Mutations in an Antibody Fv Against an ArsR-Type Domain Protein

The target is an HTH arsR-type domain-containing protein from the FCB group.

Target sequence: MRSVEEQCRILKAIGHPYRMEIILGLKKDGCSVTAIQKKLGIPQPTISHHLMVLKNLGILRNRRVGKKICYCVEMEEIKEILKLLAGD

Starting antibody Fv, heavy and light chains: VH: QVQLQQPGAELVKPGASVKLSCKASGYSFFLYETNWVKQRPGQGLEWIGNILDEEFYPHYNEKFKNKATLTVDTSSSTAYMQLSSLTSDDSAVYYCANFERQDFYWGQGTLVTVSA VL: DIVMTQAAPSVPVTPGESVSISCRSSKSLLDSSGQTFLYWFLQRPGQSPQLLIYRASNRFSGVPDRFSGSGSGTAFTLRISRVEAEDVGVYYCLQASTHVRTFGAGTKLELK

A model of the two together, with the target as the first chain:
């Protein structure tokens, strides 16, 4: 069971517009961050910062696929929140 | 429109500190990346540093690493820069600018005057 | 840190002429996503800087089409066609491709 403090960190993290767009993009377009970075129009250090926040909270998981690092949404609670926000 | 509100002027004594504010206004505005920029009279723009998030440390120009401290309060949409150990070399206009995606939105600047 | 060089501290111009302002970086600004985070700003006398060009070549909303940006890698140019009196001011380039952002020293556009 996550503590209240941990729950708040997770909700704060997904409440950032760039991080929300990253999560939505990975859910829709698979595991590549390059397309999401281009869509957002933000520099590499900036997207790396946001990816690290999401990974450190367990929201994303990464793995190497060939020369690339792929990310996916790992936390099931986030997937359910996204369904509710989308009105599914 | 995004507007960044900064106080017009601050008069401070040598050796003191000052905390400059940069408040984003507008309905549902969010601070994505606040940059701070120094401009002495008749001089160019110097990038001081930026802050992306309350949870991570800001990035600084090495020249300002021991002079400036950047913080942000996301609940009030306000960014802060504290300048310490003020000297006459710190007298300048200080701008904040929000980098949102491809855009830079600038505040009007705060004139800091360091005078005995 | 990436050094940004604007070699000309000032450029005199007659209204109606076209001018180019140069900016060079000490390292390539092309990132792994294929984007170049190079920005051009105008600071008119007594005003805050204003954005003209983002990501090297994209005109910011509301900027007249006589302003254009070009270049890639380490060499960038701001072109102003048919200069008007209101274009007077100092033009700065900024790189935002790395953690530490860096400005060029500025190029002042002056009427002859």
């Amino acid at each position: 069971m996550r503590s209240v403090e941990e729950q708040c960190r997770i909700l704060k993290a997904i409440g950032h517009p760039y991080r929300m767009e990253i999560i939505l993009g990975l859910k829709k377009d698979g595991c590549s961050v390059t397309a999401i970075q281009k869509k957002l129009g933000i520099p590499q250090p900036t997207i790396s910062h946001h990816l690290m926040v999401l990974k450190n909270l367990g929201i994303l998981r990464n793995r190497r696929v060939g020369k690339k690092i792929c990310y996916c949404v790992e936390m099931e609670e986030i997937k359910e929140i996204l369904k509710l926000l989308a009105g599914d | 429109q995004v507007q960044l509100q900064q106080p017009g002027a601050e008069l401070v004594k040598p050796g003191a500190s000052v905390k400059l504010s940069c408040k984003a206004s507008g309905y549902s505005f969010f601070l994505y990346e606040t940059n701070w920029v120094k401009q002495r009279p008749g001089q160019g723009l110097e990038w001081i540093g930026n802050i992306l998030d309350e949870e991570f440390y800001p990035h600084y120009n090495e020249k300002f690493k021991n002079k400036a401290t950047l913080t942000v309060d996301t609940s009030s949409s306000t960014a802060y820069m504290q300048l310490s150990s003020l000297t006459s070399d710190d007298s300048a206009v200080y701008y904040c600018a929000n980098f949102e995606r491809q855009d830079f939105y600038w505040g009007q600047g705060t004139l800091v005057t360091v005078s005995a | 840190d990436i050094v940004m060089t604007q070699a000309a501290p000032s450029v005199p111009v007659t209204p109606g002429e076209s001018v180019s302002i140069s900016c060079r970086s000490s390292k390539s600004l092309l990132d792994s996503s294929g984007q170049t985070f190079l920005y051009w700003f105008l600071q008119r006398p007594g005003q805050s800087p204003q954005l003209l060009i983002y990501r090297a070549s994209n005109r910011f909303s509301g900027v007249p089409d006589r302003f254009s940006g070009s270049g890639s890698g380490t060499a960038f140019t701001l072109r102003i066609s048919r200069v008007e009196a209101e274009d007077v001011g100092v033009y700065y380039c900024l790189q935002a491709s790395t953690h530490v952002r860096t400005f060029g020293a500025g190029t002042k556009l002056e009427l002859k």

The structures are computed models, and each mutation's effect is inferred by comparing how a structure predictor rates the interfaces, not by measuring binding; residues are numbered sequentially along each chain.

1. We begin with the starting design as the current lead. Say we engineer E54R into CDR-H2, the second binding loop of the heavy chain. Gain, loss, or no real change in predicted binding?

Result: No real change is predicted, so the lead stays as it is. Heavy Glu54 forms a salt bridge with target Lys12. Arg54 has no lasting contact with the target, as we might expect when a positive charge replaces a negative one opposite a lysine. Three light-chain hydrogen bonds also disappear, from Ser32 to target Gln44 and from Ser33 to target Gln37 and Lys38. The level result suggests that none of these is decisive here.

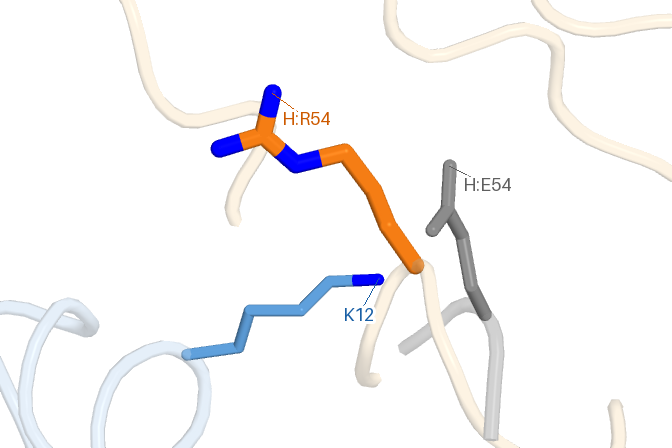
Heavy E54R with target Lys12; the old side chain is gray, the new one orange and the target blue. Each close-up shows one of several predicted models, with close polar atoms joined by dashes; a bond that most other predictions lack is treated as absent in the text.

2. Could L31F, in heavy CDR-H1, boost the avidity of the binder for the target?

Result: Yes, it is predicted to boost binding, and this mutant becomes the current lead. Heavy Leu31 has no lasting target contact. With Phe31 in place, the backbone at this position hydrogen-bonds to target His16, and heavy Asp53 now rests against target His49. One backbone hydrogen bond, from light Ser33 to target Lys38, is lost. Notice that the new bond comes from the backbone and not from the phenyl ring, so the contacts only partly explain why phenylalanine is favored.

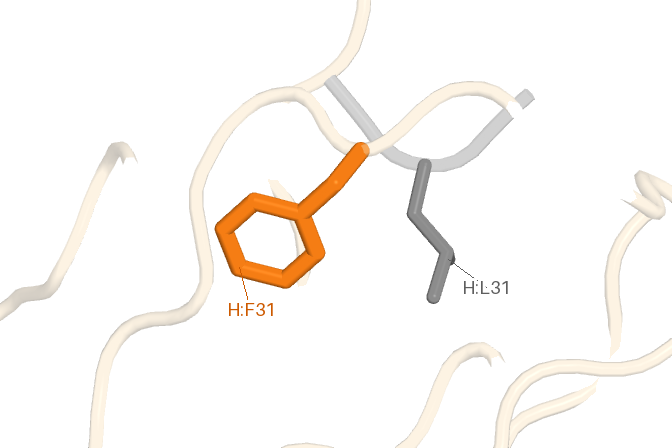
Heavy L31F, with no target residue close enough to be drawn.

3. Following D53E, in heavy CDR-H2, how does the binder compare with the current lead in its predicted binding to the target?

Result: It is expected to bind comparably, and the lead is kept. Heavy Asp53 has a salt bridge with target Arg19, and both a hydrogen bond and side-chain packing with His49. Glu53 keeps the salt bridge and the hydrogen bond but gives up the packing. Around it, Phe31 takes over contacts with target His16 and Pro17 that Phe30 and Tyr32 partly release, and heavy Glu55 pairs with Lys12. A likely reason for the tie is that both side chains carry the same negative charge.

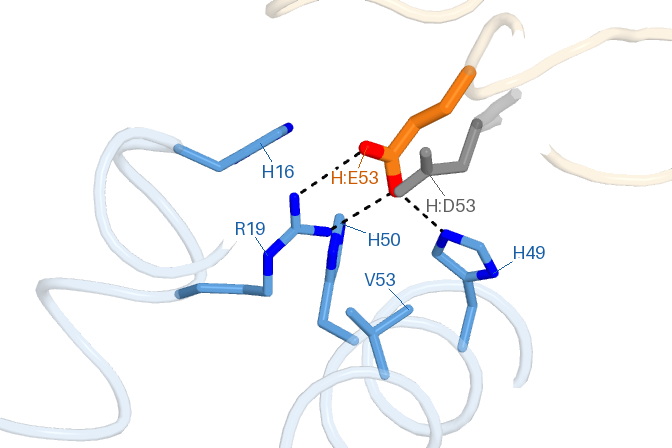
Heavy D53E with target His16, Arg19, His49, His50 and Val53.

4. How does F56N, also in heavy CDR-H2, alter the way the binder recognises the target?

Result: Recognition is predicted to be essentially unchanged, and the lead stands. That may surprise us, because heavy Phe56 lies against target His49, Met52 and Val53, while Asn56 keeps none of those contacts. Its neighbors rearrange, however. Heavy Glu54 swaps its salt bridge with Lys12 for one with Arg19 while still resting against Lys12, and Glu55 reaches Val53. These new contacts may compensate for the lost aromatic surface.

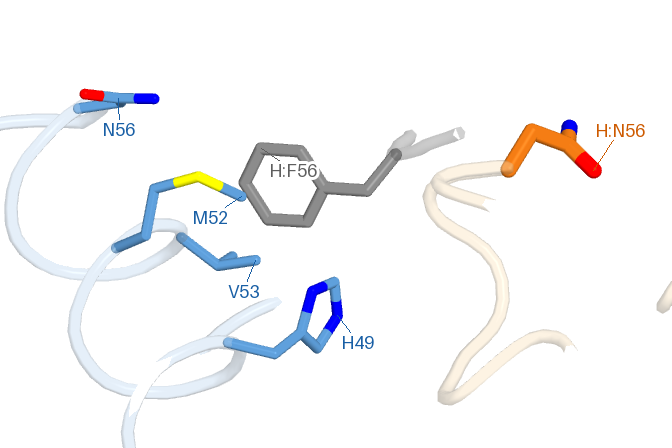
Heavy F56N with target His49, Met52, Val53 and Asn56.

5. Say we engineer R55L into light CDR-L2. Gain, loss, or no real change in predicted binding?

Result: Loss, by prediction, so the mutation is not carried forward. Light Arg55 only grazes target Gly41, and Leu55 has no stable contact at all. Elsewhere, heavy Glu54 comes to rest against Lys12 and light Asp31 hydrogen-bonds to the backbone of Gln44, while heavy Leu52 loses its packing against Thr46. The mutation swaps a charged side chain for a greasy one, but such a slight local change in contact does not account for the drop. We leave the cause open.

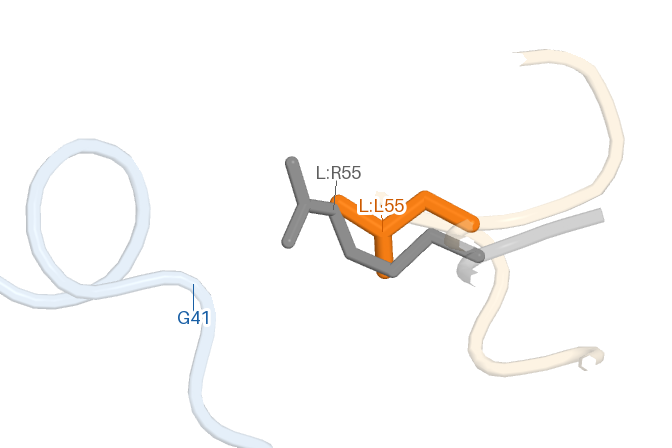
Light R55L with target Gly41.

6. Could R101N, in heavy CDR-H3, boost the avidity of the binder for the target?

Result: No, predicted binding stays level, and the lead is unchanged. Heavy Arg101 has a salt bridge with target Glu21, packs against Tyr18 and hydrogen-bonds to Tyr18 through its own backbone. Asn101, shorter and uncharged, does little more than brush Tyr18. Yet the side chain of neighboring heavy Gln102 now hydrogen-bonds to the backbone of target Leu40 and Gly41, and heavy Glu55 pairs with Lys12. Those gains may offset what the arginine gave, even though heavy Leu52 also loses its contact with Thr46.

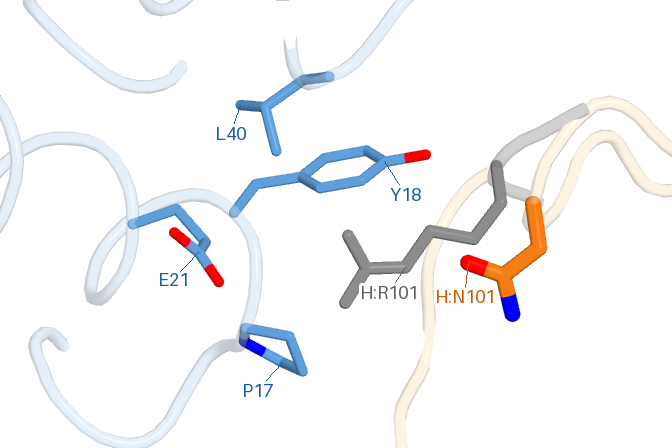
Heavy R101N with target Pro17, Tyr18, Glu21 and Leu40.

7. Following R101A, at the same heavy CDR-H3 position, how does the binder compare with the current lead in its predicted binding?

Result: It is expected to bind worse, and the lead holds. Ala101 keeps the backbone hydrogen bond to target Tyr18, but the packing on Tyr18 and the salt bridge with Glu21 are gone. Heavy Asp53 also loses its packing against His49. Compare this with asparagine, which loses the same salt bridge without a predicted penalty. The missing charge pair alone is therefore not a sufficient explanation; a plausible difference is that alanine brings none of the compensating Gln102 contacts seen with asparagine.

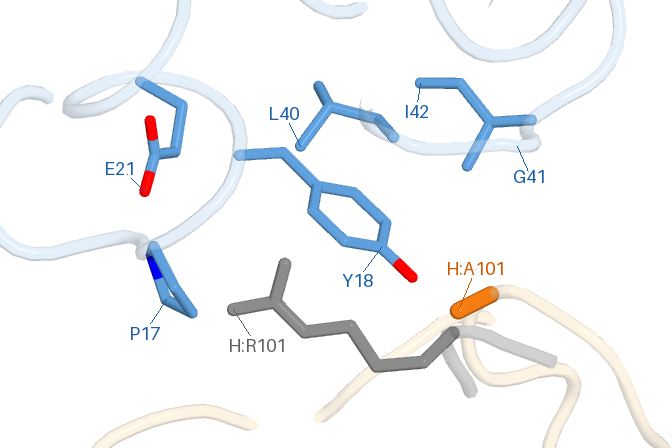
Heavy R101A with target Pro17, Tyr18, Glu21, Leu40, Gly41 and Ile42.

8. How does L52Y, in heavy CDR-H2, alter the way the binder recognises the target?

Result: Recognition is predicted to improve, and this mutant, which also carries L31F, becomes the current lead. Heavy Leu52 rests against target Thr46 and His49. Tyr52 keeps both contacts and adds a hydrogen bond to Thr46. Heavy Gln102 also gains a hydrogen bond to the backbone of Leu40, while Asp53 gives up its packing against His49. The likely reason is that tyrosine offers a broad aromatic face together with a polar hydroxyl, where leucine offers only grease.

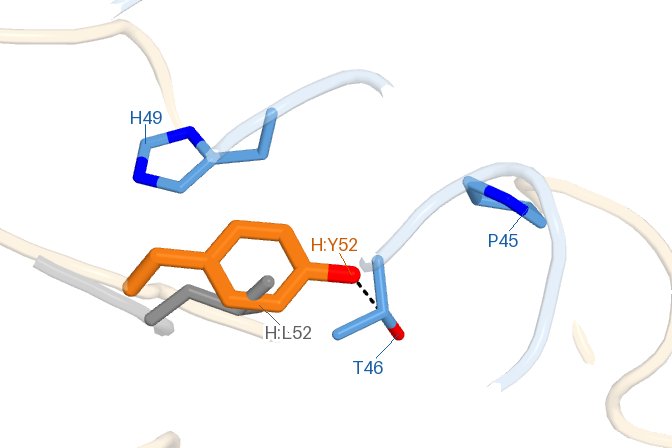
Heavy L52Y with target Pro45, Thr46 and His49.

9. Say we engineer Y32H into heavy CDR-H1. Gain, loss, or no real change in predicted binding?

Result: Loss, by prediction, so the lead keeps its tyrosine. Heavy Tyr32 lies against target His16, Pro17 and Tyr18; His32 holds on to none of them. Three hydrogen bonds elsewhere go too: Phe31's backbone to His16, Asp53 to His49, and Gln102 to the backbone of Leu40. Histidine's smaller, more polar ring is probably a poorer partner for this patch.

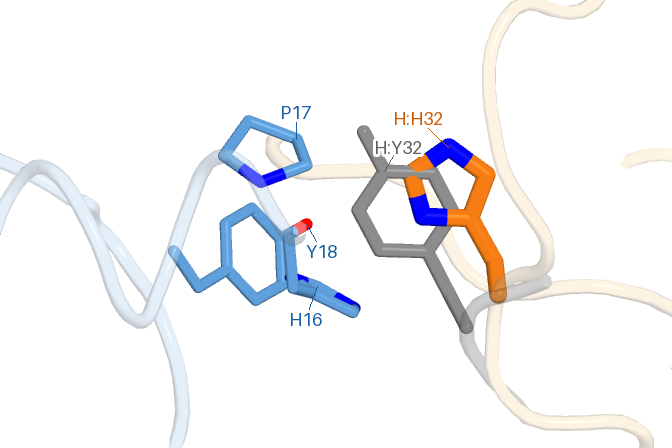
Heavy Y32H with target His16, Pro17 and Tyr18.

10. Could F37I, in light CDR-L1, boost the avidity of the binder for the target?

Result: No, it is predicted to weaken binding, and by a large margin; the lead is kept. Light Phe37 packs against target Gly41, Ile42 and Pro43. Ile37 retains only Pro43. Heavy Glu55 gains a salt bridge with Lys12, but Gln102 loses its hydrogen bond to the Leu40 backbone. Both side chains are hydrophobic, so greasiness alone is evidently not enough. The larger, flat aromatic ring is probably what covers this loop of the target.

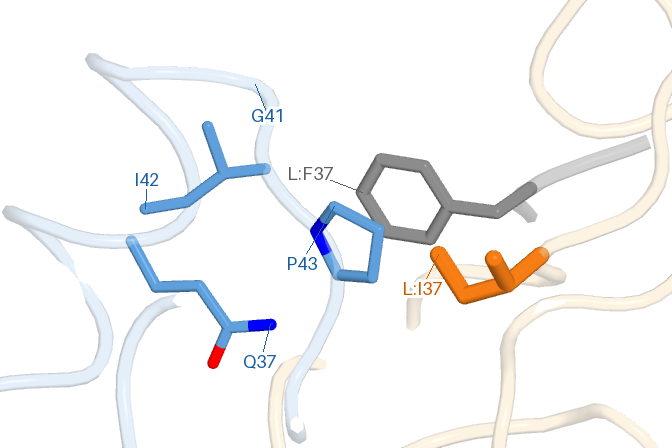
Light F37I with target Gln37, Gly41, Ile42 and Pro43.

11. Following H99A, in light CDR-L3, how does the binder compare with the current lead in its predicted binding?

Result: It is expected to bind better, and H99A joins L31F and L52Y in the new current lead. Light His99 rests against target Pro45, and so does Ala99. No other contact changes, so the contacts do not explain the gain. The most we can infer is that the histidine ring is not needed beside this proline, and that a small, nonpolar side chain suits the spot at least as well.

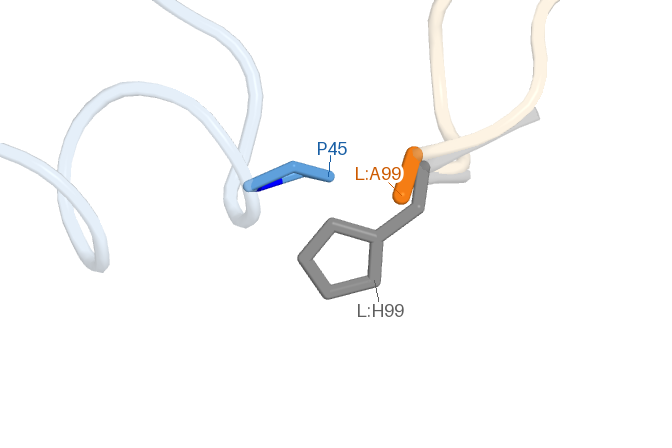
Light H99A with target Pro45.

12. How does Y52L, returning heavy CDR-H2 to its original leucine, alter the way the binder recognises the target?

Result: Recognition is predicted to worsen greatly, so Tyr52 stays. Heavy Tyr52 hydrogen-bonds to target Thr46 and packs against Thr46 and His49; Leu52 keeps only His49. Two salt bridges appear, Asp53 with Arg19 and Glu54 with Lys12, but they do not rescue the mutant. Hydrogen bonds from Phe31's backbone to His16 and from light Gln35 to the backbone of Gln37 are lost as well. Leucine's inability to hydrogen-bond through its side chain is a likely part of the cause.

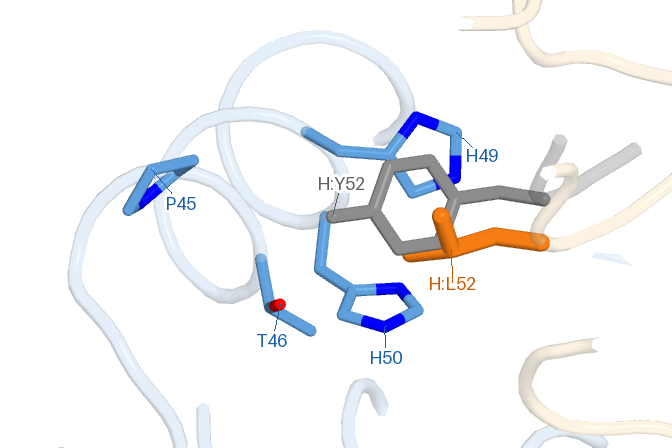
Heavy Y52L with target Pro45, Thr46, His49 and His50.

13. Say we engineer F30W into heavy CDR-H1. Gain, loss, or no real change in predicted binding?

Result: No real change is predicted, and the lead stays put. Heavy Phe30 rests against target Pro17. Trp30 does the same, adds His16, and hydrogen-bonds through its side chain to the backbone of Gly15. On paper that is a richer set of contacts, yet the prediction does not reward it. Extra contacts, then, need not mean stronger predicted binding.

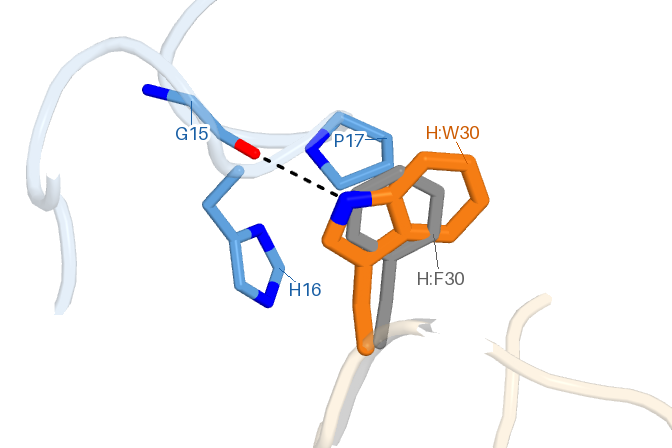
Heavy F30W with target Gly15, His16 and Pro17.

14. Could F56S, in heavy CDR-H2, boost the avidity of the binder for the target?

Result: No, weaker binding is predicted, and the lead keeps Phe56. In this lead, heavy Phe56 packs against target His49, Met52, Val53 and Asn56. Ser56 just skims His49. Asp53 gains a salt bridge with Arg19, which does not make up the difference. Serine is probably too small to cover this surface. Asparagine, tested here in an earlier lead, came out level, but there Glu54 and Glu55 picked up new contacts that are absent with serine.

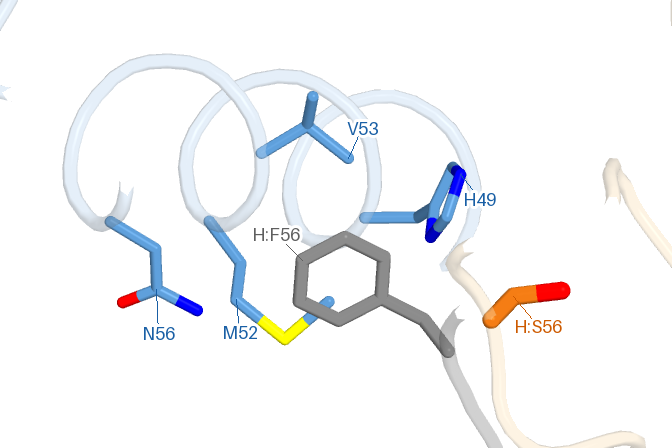
Heavy F56S with target His49, Met52, Val53 and Asn56.

15. Following Q35L, in light CDR-L1, how does the binder compare with the current lead in its predicted binding?

Result: It is expected to bind comparably, and the lead is unchanged. Light Gln35 hydrogen-bonds through its side chain to the backbone of target Gln37 and rests against Lys38. Leu35 cannot make that bond, but it keeps Lys38 and adds Gly41. A polar contact is traded for a nonpolar one, and the two probably come close to balancing.

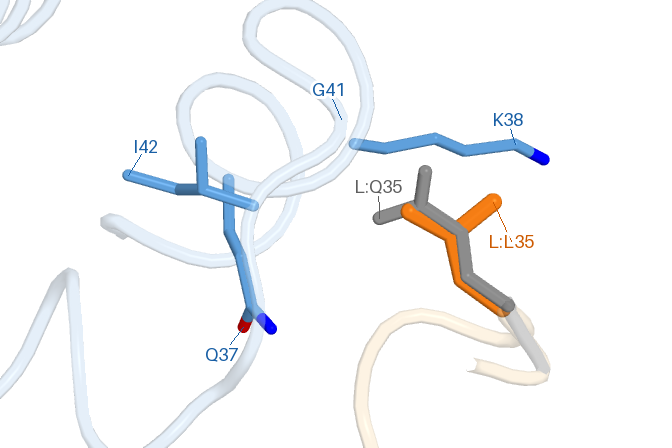
Light Q35L with target Gln37, Lys38, Gly41 and Ile42.

16. How does Y52K, again in heavy CDR-H2, alter the way the binder recognises the target?

Result: Recognition is predicted to worsen, so tyrosine stays once more. Lys52 still packs against target Thr46 and His49, as Tyr52 does, but the hydrogen bond to Thr46 is gone. Asp53 regains its packing on His49 without rescuing the mutant. Leucine loses that same hydrogen bond and also fares worse, so the bond probably matters, although lysine lacks the aromatic ring too and the two effects cannot be separated.

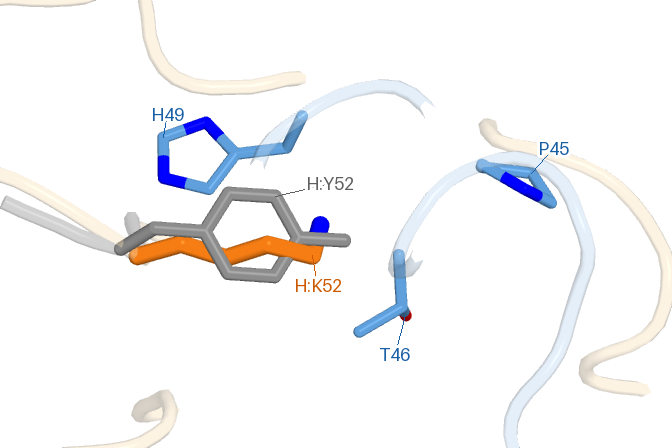
Heavy Y52K with target Pro45, Thr46 and His49.

17. Say we engineer F30Y into heavy CDR-H1. Gain, loss, or no real change in predicted binding?

Result: No real change is predicted, and the lead remains. Heavy Phe30 and Tyr30 both rest against target Pro17, and nothing else shifts. The added hydroxyl finds no partner on the target, so it is reasonable that it earns nothing. With tryptophan also level, this position seems to accept any of the three aromatics.

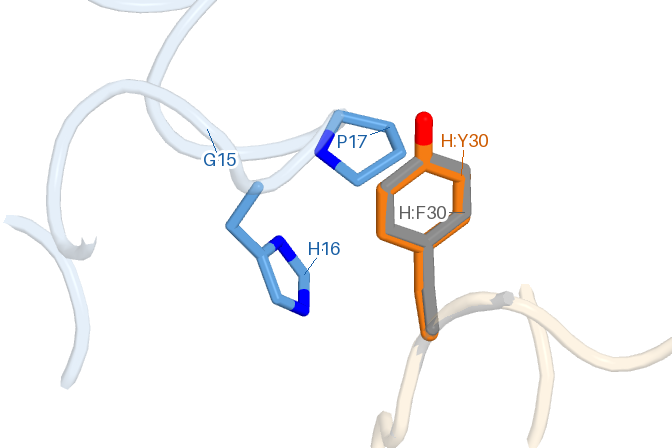
Heavy F30Y with target Gly15, His16 and Pro17.

18. Could Y32F, in heavy CDR-H1, boost the avidity of the binder for the target?

Result: No, predicted binding stays level, and the lead is retained. Phe32 lies against target His16, Pro17 and Tyr18 just as Tyr32 does. Heavy Arg101 loses its packing on Tyr18 and its salt bridge with Glu21, yet the prediction hardly moves. Set beside the histidine mutant, this suggests that the aromatic packing matters at position 32 and that the hydroxyl matters little.

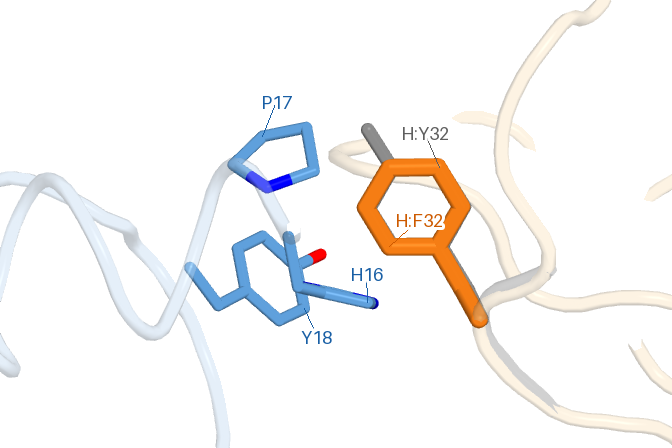
Heavy Y32F with target His16, Pro17 and Tyr18.

The overall best design is therefore the lead carrying heavy L31F/L52Y and light H99A, predicted to bind far better than the starting antibody.

Final design, heavy and light chains: VH: QVQLQQPGAELVKPGASVKLSCKASGYSFFFYETNWVKQRPGQGLEWIGNIYDEEFYPHYNEKFKNKATLTVDTSSSTAYMQLSSLTSDDSAVYYCANFERQDFYWGQGTLVTVSA VL: DIVMTQAAPSVPVTPGESVSISCRSSKSLLDSSGQTFLYWFLQRPGQSPQLLIYRASNRFSGVPDRFSGSGSGTAFTLRISRVEAEDVGVYYCLQASTAVRTFGAGTKLELK

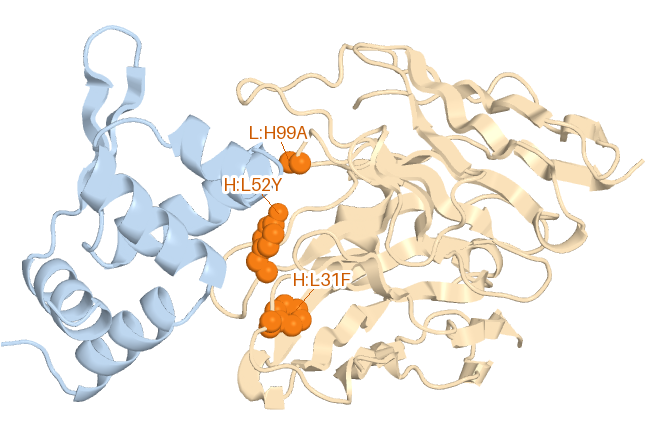
The whole final complex, with the target pale blue, the binder pale orange and the side chains that differ from the start shown as orange spheres.

What does this target want from a binder? The predictions favor aromatic side chains at several key positions. Heavy Tyr52 is the clearest case: it combines packing on target Thr46 and His49 with a hydrogen bond to Thr46, and both leucine and lysine are predicted to be worse. Light Phe37 should stay aromatic to cover Gly41, Ile42 and Pro43, since isoleucine is predicted to be costly. Heavy position 32 favors a tyrosine or phenylalanine against His16, Pro17 and Tyr18, not a histidine. Position 30 is tolerant among aromatics, and phenylalanine is favored over leucine at 31, for reasons the contacts only partly show.

Heavy Phe56 is a sound choice against His49, Met52 and Val53. Serine is disfavored there, while asparagine's level result came in an earlier lead with compensating contacts. At heavy 101, arginine or asparagine is favored over alanine.

Charge matters less uniformly. Heavy 53 accepts either acid, and losing the Glu54 salt bridge to Lys12 is predicted to cost little in the starting design. Light Gln35 can become leucine, light Arg55 is better not made leucine, and a small alanine is preferred at light 99 beside Pro45. The predictions advise against trimming the central aromatics, and against counting contacts as though each were worth the same.